Editing a minibinder against a DUF4332 domain protein

An isoleucine on a helix of the target stood out at this site, with hydrophobic side chains from several parts of the starting binder gathered around it. The target was a DUF4332 domain-containing protein from Saprospirales, possibly a single domain of it, and the binder was a 64-residue, three-helix miniprotein. All structures and binding outcomes here were computed, not measured.

Target sequence: MPNNLPNDPRDLKVIEGIGPKTEEILKEHGISNWIELSKTDVEHLRAILRSKGAPFSILDPTTWPEQARLAANAEWERLKQYQDYLIGGRG

Starting design: SEENRELLEFVRENPEYFPGADLSKVTPATFRRWRRMLMRMPDELSSEELEAAAARAAAKKKKQ

Predicted starting complex, target first:
Amino acid sequence: MPNNLPNDPRDLKVIEGIGPKTEEILKEHGISNWIELSKTDVEHLRAILRSKGAPFSILDPTTWPEQARLAANAEWERLKQYQDYLIGGRG
Amino acid sequence: SEENRELLEFVRENPEYFPGADLSKVTPATFRRWRRMLMRMPDELSSEELEAAAARAAAKKKKQ
């Protein structure tokens, strides 16, 4: 991971749960980089996703601001640990 | 959990957006793998696939 660290703060896809279509949706709503996402309320994100309807209304943005904060602060090892937890260790 | 039940119900009500999802194979032991797959599917469909799914969903609603 350290050798190929992300260097594009507009690439929201580094966040677990965000793919190309979701990135496009967030950017359409003024959330275009890691810092902006890190400061966005989860309930606002949920409202954005709900406004797009199926299938995007099922997405769970709860962890996205914290992941973005870690990316914005270049805390890549902590981000990886958090993402490993989200993928393999959650309930 | 309640969130898991809500996800499965959403998929059952909106199958057009989850092609190839066979919920009869979902078990407590496989649920986490299924949850992750289902939550990623919105981003894995092409724009063409999303448009086709939306058209089928709209047609279904008109019959109701």
């Amino acid at each position: 991971m350290p050798n190929n660290l992300p260097n594009d703060p507009r690439d929201l896809k580094v966040i677990e749960g965000i793919g190309p279509k979701t990135e496009e949706i967030l950017k359409e709503h003024g959330i275009s980089n890691w810092i902006e996402l890190s400061k966005t309320d989860v309930e606002h994100l949920r409202a954005i996703l709900r406004s797009k309807g199926a299938p995007f209304s099922i997405l769970d943005p709860t962890t996205w601001p914290e992941q973005a904060r870690l990316a914005a602060n270049a805390e890549w090892e902590r981000l990886k640990q958090y993402q490993d937890y989200l993928i393999g260790g959650r309930g | 959990s309640e969130e898991n039940r809500e996800l499965l119900e959403f998929v059952r009500e909106n199958p057009e957006y989850f092609p190839g999802a066979d919920l009869s194979k979902v078990t407590p032991a496989t649920f986490r793998r299924w949850r992750r797959m289902l939550m990623r599917m919105p981003d894995e469909l092409s724009s063409e696939e999303l448009e086709a799914a939306a058209a089928r969903a709209a047609a279904k609603k008109k019959k109701q």

That isoleucine, target Ile58, met binder Leu7, Phe10, Phe18 and Met39. Nearby, target Pro55 and Phe56 lay against binder Pro42 and Leu50, while the binder's second helix formed salt bridges to target Glu16 and Asp60.

Variant 1. The first edits, both in helix 2, were methionine 39 to arginine and aspartate 43 to glutamate. Met39 had rested on target Ile58 and Leu59, while Asp43 had hydrogen-bonded to the target backbone at Gly19, Lys21 and Thr22. Predicted binding was far weaker, and the starting design was retained. No reliable pose emerged. A charge on a hydrophobic patch or an acid too long for its backbone partners could each have been responsible.

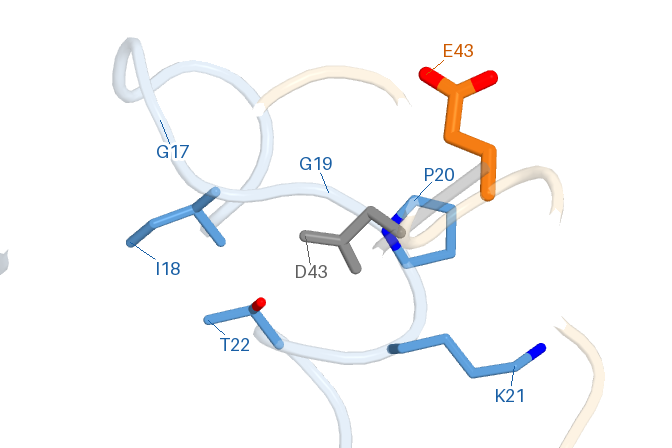
Aspartate 43 to glutamate is laid onto the earlier design's pose near target Gly19, Lys21 and Thr22, with the old side chain gray, the new one orange and target residues blue. Only one of the repeated predictions is pictured each time, with dashes for its possible hydrogen bonds; a bond that most other predictions lack is treated as absent in the text.

Variant 2. This variant changed glutamate 3 to threonine and arginine 32 to proline. Glu3, in helix 1, had no persistent target contact, while Arg32, in helix 2, had hydrogen-bonded to the backbone of target Gly88 and Arg90. The modelled interface improved, and both edits were carried forward. Thr3 found no stable partner, and Pro32 only grazed target Ile87 and Gly89. The contacts did not explain the gain, but the hydrogen bonds to the target's tail appeared dispensable.

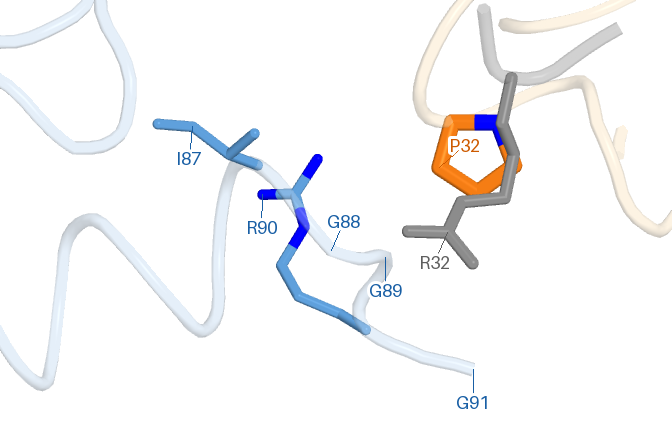
Arginine 32 to proline is shown beside target residues Ile87 through Gly91.

Variant 3. Helix 2 received the edits proline 32 to phenylalanine, methionine 39 to valine and proline 42 to isoleucine. On the target, Pro32 had brushed the tail, Met39 had lain against Ile58 and Asp60, and Pro42 had touched Pro55 and Phe56. Predicted binding became much stronger, making this the best design so far. In a shifted pose, Phe32 met target Glu16, Leu86 and Ile87, and Val39 met Gly17. Ile42 covered target Lys21, Pro55, Phe56 and Leu59, and its backbone hydrogen-bonded to Lys21. Binder Leu38 also reached target Ile58, while binder Tyr17 lost its contacts. Fuller hydrophobic packing and the removal of prolines from a helix may both have helped, though no edit was tested alone.

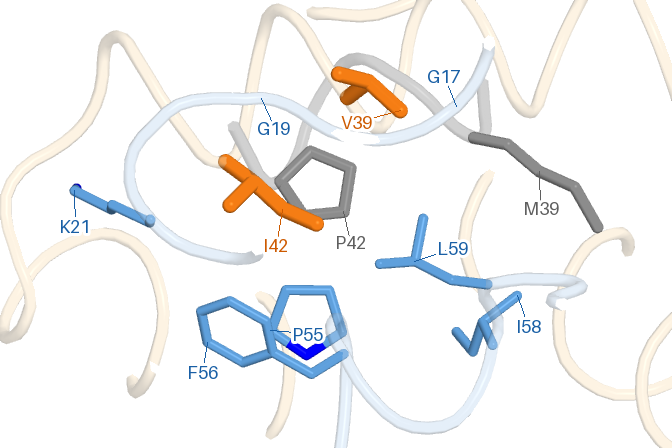
Proline 42 to isoleucine and methionine 39 to valine are shown with target Gly17, Lys21, Pro55, Phe56 and Leu59.

Variant 4. Next came arginine 36 to histidine and aspartate 43 to tyrosine. Arg36 had formed a salt bridge with target Glu16, and Asp43 had sat against target Gly19 and Pro20 while bonding to the Lys21 backbone. The modelled interface deteriorated sharply, and the edits were dropped. The binder could not be placed with confidence. Histidine is shorter than arginine and usually neutral, and tyrosine is much bulkier than aspartate, so either could have disrupted a polar anchor.

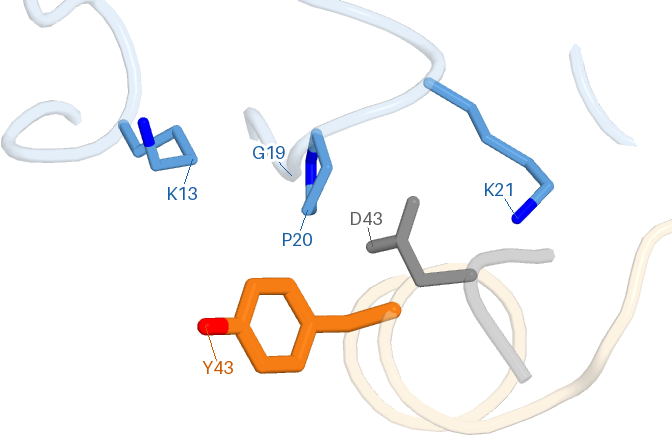
Aspartate 43 to tyrosine is shown near target Lys13, Gly19, Pro20 and Lys21.

Variant 5. Valine 26 to threonine was paired with phenylalanine 32 to arginine. Val26, in a loop, had no lasting target contact, whereas Phe32 had leaned on target Glu16, Leu86 and Ile87. Predicted binding was about the same, and the best design so far stood. Arg32 touched target Gly91, binder Arg36 traded its salt bridge for a hydrogen bond to the target Ile87 backbone, and binder Asp43 lost its bond to Lys21. These changes seemed roughly to cancel.

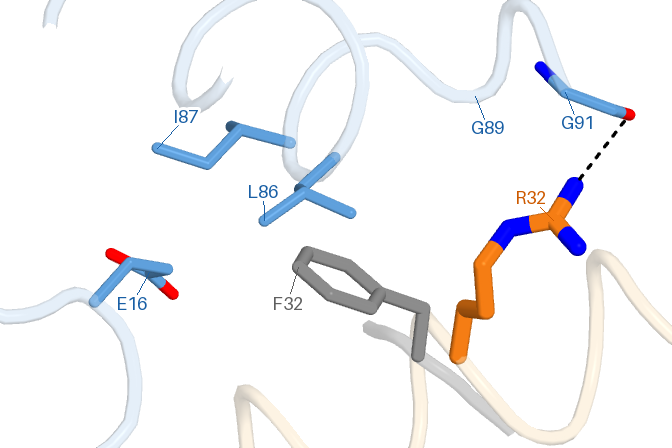
Phenylalanine 32 to arginine is shown among target Glu16, Leu86, Ile87 and Gly91.

Variant 6. The edits were threonine 3 to valine and, in helix 3, alanine 54 to methionine. Thr3 had lightly touched target Ser57 and Ile58, and binder Ala54 had faced the target's own Ala54. Much weaker predicted binding ruled the pair out. Val3 skimmed target Arg46, Ile58 and Leu59, binder Met54 and Met41 reached target Pro55, and binder Leu38 gained Leu59. The added contacts did not account for the loss, although methionine may have crowded a close approach or the threonine hydroxyl may have mattered.

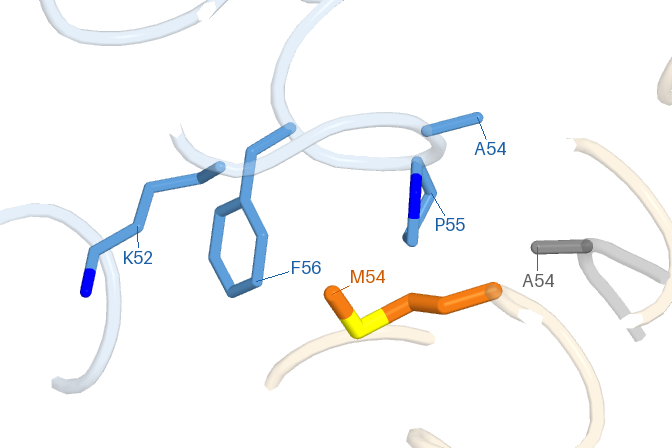
Binder alanine 54 to methionine is shown with target Lys52, Ala54, Pro55 and Phe56.

Variant 7. This variant combined threonine 3 to arginine with phenylalanine 32 to arginine. Thr3 had sat at the edge of target Ser57 and Ile58, and Phe32 against Glu16, Leu86 and Ile87. The modelled interface deteriorated, so neither edit was kept. Arg3 formed a salt bridge with target Asp60 but also approached target Arg46, and Arg32 bonded to the target Arg90 backbone. Repulsion from Arg46, along with the loss of the binder's Arg36 salt bridge and Asp43 hydrogen bond, may have outweighed the gains.

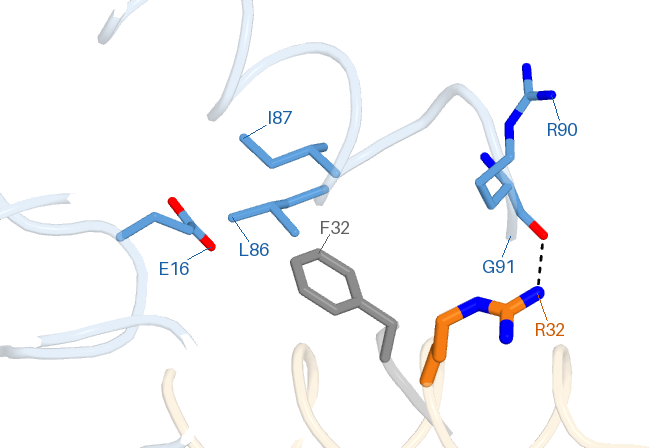
Phenylalanine 32 to arginine is shown with target Glu16, Leu86, Ile87 and Arg90.

Variant 8. Two conservative edits followed, glutamate 6 to aspartate and arginine 35 to lysine. Glu6, in helix 1, had made glancing contact with target Ser57 and Ile58. Arg35, in helix 2, had bonded to the Ile58 backbone and lain against target Asp60. Predicted binding was far weaker, and the variant was discarded. There was no trustworthy pose to inspect. Lysine may have failed to reproduce arginine's hydrogen-bond geometry, and aspartate is less favorable in helices than glutamate.

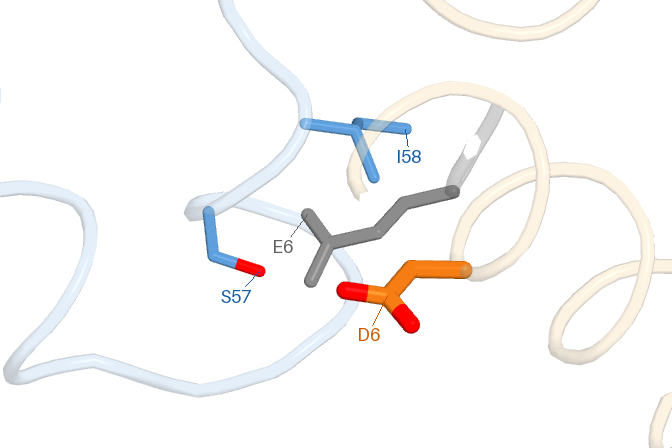
Glutamate 6 to aspartate is shown beside target Ser57 and Ile58.

Variant 9. Here the edits were valine 11 to isoleucine and leucine 45 to asparagine. Val11, in helix 1, had no regular target partner, and Leu45, in the loop after helix 2, had bonded through its backbone to target Lys21. With stronger predicted binding, this became the best design so far. Ile11 stayed off the interface, Asn45 kept the backbone bond, and binder Leu38 gained contact with target Leu59. The benefit was plausibly indirect, through internal packing or loop geometry.

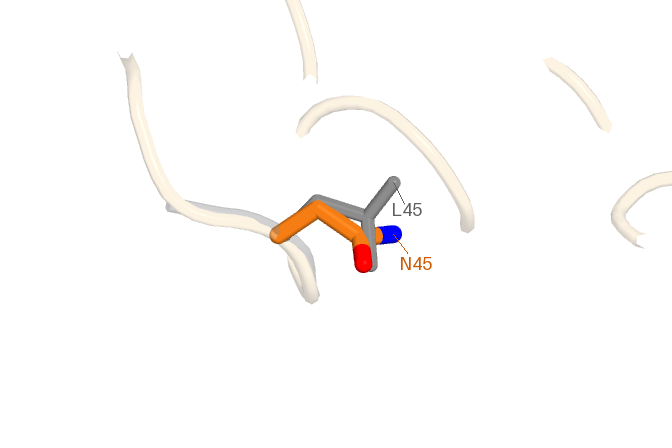
Leucine 45 to asparagine is shown with no target residue close enough to draw.

Variant 10. Phenylalanine 31 to leucine, in helix 2, came with lysine 60 to alanine, in helix 3. Neither old residue had consistently touched the target. The modelled interface improved, and both edits were adopted. The new residues also stayed clear, but binder Glu6 now settled against target Ile58. A small adjustment between the helices was possible, though the contacts offered no direct explanation.

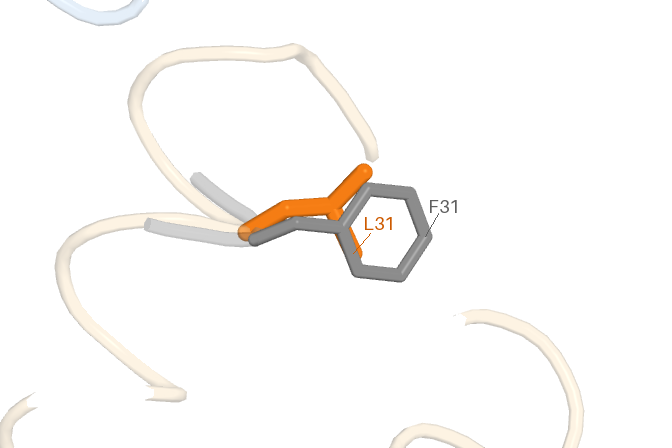
Phenylalanine 31 to leucine is shown without target residues, none being near enough.

Variant 11. The edits were glutamate 6 to lysine, leucine 38 to valine and isoleucine 42 to alanine. On the target, Glu6 had touched Ile58, Leu38 had covered Ile58 and Leu59, and Ile42 had spanned Lys21, Pro55, Phe56 and Leu59. Predicted binding weakened greatly, and none was retained. Lys6 lay near the like charge of target Arg50, and Val38 met Pro55 and Leu59 but left Ile58. Ala42 kept the backbone bond yet rested only on Phe56. Thinner hydrophobic cover and charge repulsion were both likely contributors.

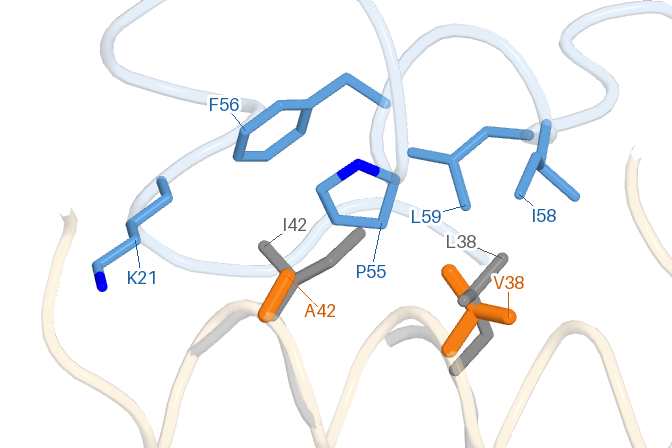
Isoleucine 42 to alanine and leucine 38 to valine are shown with target Lys21, Pro55, Phe56, Ile58 and Leu59.

Variant 12. Threonine 3 to serine accompanied phenylalanine 32 to arginine. Thr3 had skirted target Ser57 through Asp60, and Phe32 had still occupied its place on Glu16, Leu86 and Ile87. The result was weaker predicted binding, and the edits were set aside. Ser3 grazed only Ile58, Arg32 bonded to the target Gly89 backbone, and binder Asp43 lost its hydrogen bond to Lys21. Since Arg32 had been tolerated in variant 5, losing the threonine methyl group was a reasonable suspect.

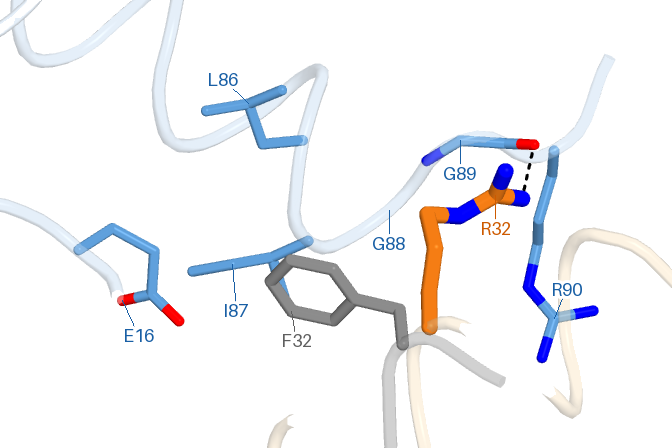
Phenylalanine 32 to arginine is shown near target Glu16 and Leu86 through Arg90.

Variant 13. This variant changed phenylalanine 32 to arginine, valine 39 to aspartate and isoleucine 42 to leucine. Phe32 had contacted target Glu16, Leu86 and Ile87, Val39 had sat on Gly17, and Ile42 had bridged Lys21 and the patch around Phe56. The modelled interface deteriorated severely, leaving the best design so far unchanged. Arg32 touched target Gly89, Asp39 approached Glu16, and Leu42 kept its backbone bond to Lys21 but no longer nestled against it. Binder Asp43 also came away from target Gly19 and Pro20. Repulsion between Asp39 and Glu16 may have loosened this end of the helix.

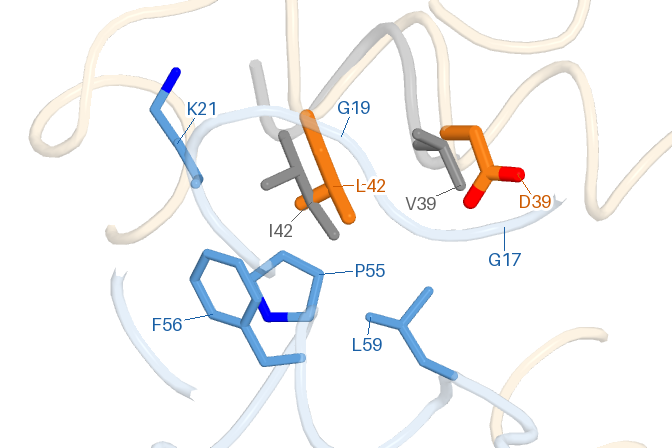
Isoleucine 42 to leucine and valine 39 to aspartate are shown with target Gly17, Lys21, Pro55, Phe56 and Leu59.

Variant 14. Alanine 29 to arginine joined phenylalanine 32 to arginine, early in helix 2. Ala29 had just reached target Gly89, while Phe32 had lain on Glu16, Leu86 and Ile87. Predicted binding was essentially unchanged, and the variant was not taken forward. Arg29 found no lasting partner and Arg32 rested on Gly89. Binder Arg36 exchanged its salt bridge for contact with target Ile87, suggesting that this edge accepted alternative arrangements.

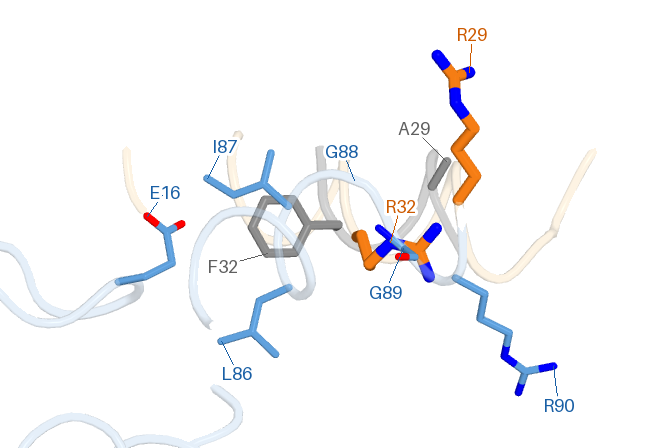
Phenylalanine 32 to arginine and alanine 29 to arginine are shown with target Glu16 and Leu86 through Arg90.

Variant 15. The edits were threonine 3 to leucine and arginine 35 to isoleucine. Thr3 had loosely bordered target Ser57 through Asp60, and Arg35 had hydrogen-bonded to the Ile58 backbone. Predicted binding turned out far weaker, and both edits were rejected. No dependable pose was found. An isoleucine side chain cannot donate that hydrogen bond, which fitted the loss in variant 8, but a second edit clouded the interpretation both times.

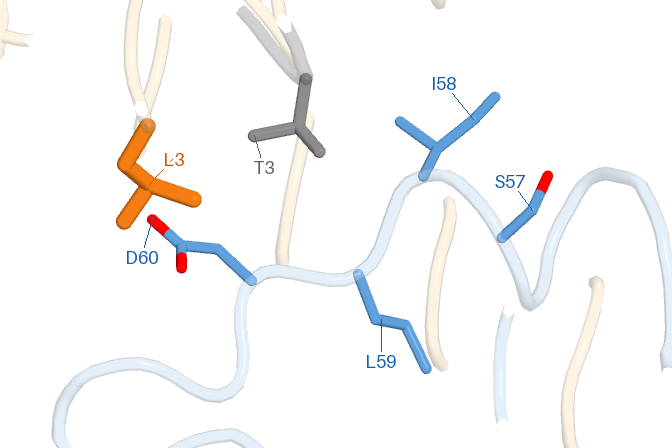
Threonine 3 to leucine is laid onto the earlier design's pose beside target Ser57 through Asp60.

Variant 16. Isoleucine 42 to tyrosine was combined with alanine 54 to tyrosine. Ile42 had fitted among target Lys21, Pro55, Phe56 and Leu59, and binder Ala54 against target Ala54. The modelled interface deteriorated greatly, and the edits were not kept. The binder's placement became uncertain, perhaps because one or both rings were too large for these close contacts.

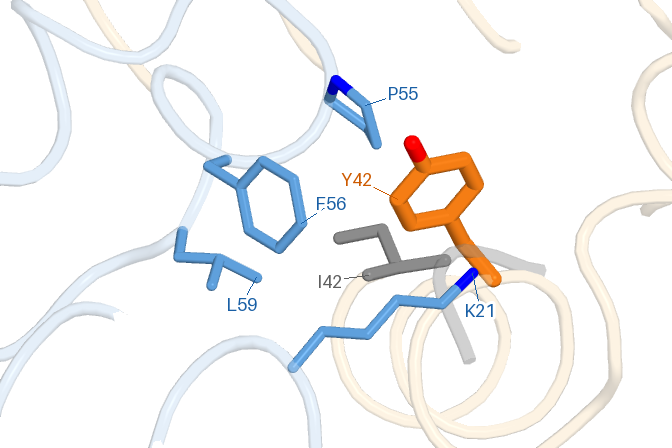
Isoleucine 42 to tyrosine is shown with target Lys21, Pro55, Phe56 and Leu59.

The best design overall was variant 10, which also carried the changes accumulated in variants 2, 3 and 9. It differed from the start by Thr3, Ile11, Leu31, Phe32, Val39, Ile42, Asn45 and Ala60, and it had a confidently modelled interface and far stronger predicted binding.

Final design: SETNRELLEFIRENPEYFPGADLSKVTPATLFRWRRMLVRMIDENSSEELEAAAARAAAAKKKQ

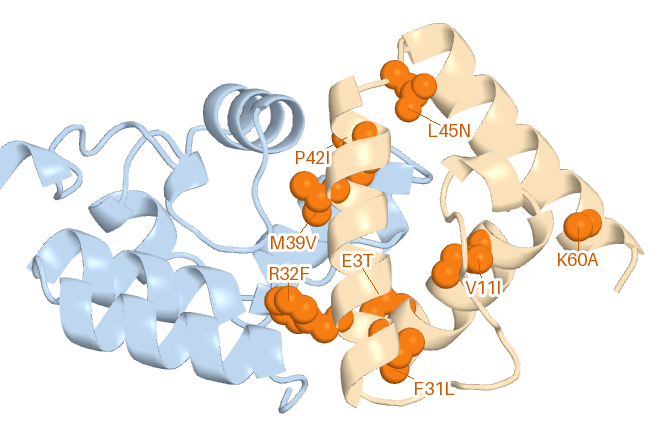
The final complex is shown with the target pale blue, the binder pale orange and the side chains that differ from the start as orange spheres.

The predictions favored a binder that covered target Pro55, Phe56, Ile58 and Leu59 with hydrophobic side chains: Leu38 and Ile42 in the center, supported by Leu7, Phe10 and Leu50. They favored compact, uncharged residues at binder positions 39 and 54, facing target Gly17 and Ala54. The preferred polar anchors were Arg35 against the target Ile58 backbone and Asp43 against the Lys21 backbone, and every variant replacing either lost its defined pose. Binder Phe32 and the Arg36 salt bridge to target Glu16 looked more negotiable, whereas every variant replacing Thr3 fared worse despite that residue's light contacts.

Because edits always came in groups, these assignments remained inferences. On that basis, the predictions argued against charge at binder position 39, shrinking the side chains at 38 and 42, adding bulk at 42, 43 or 54, and placing positive residues near target Arg46 or Arg50.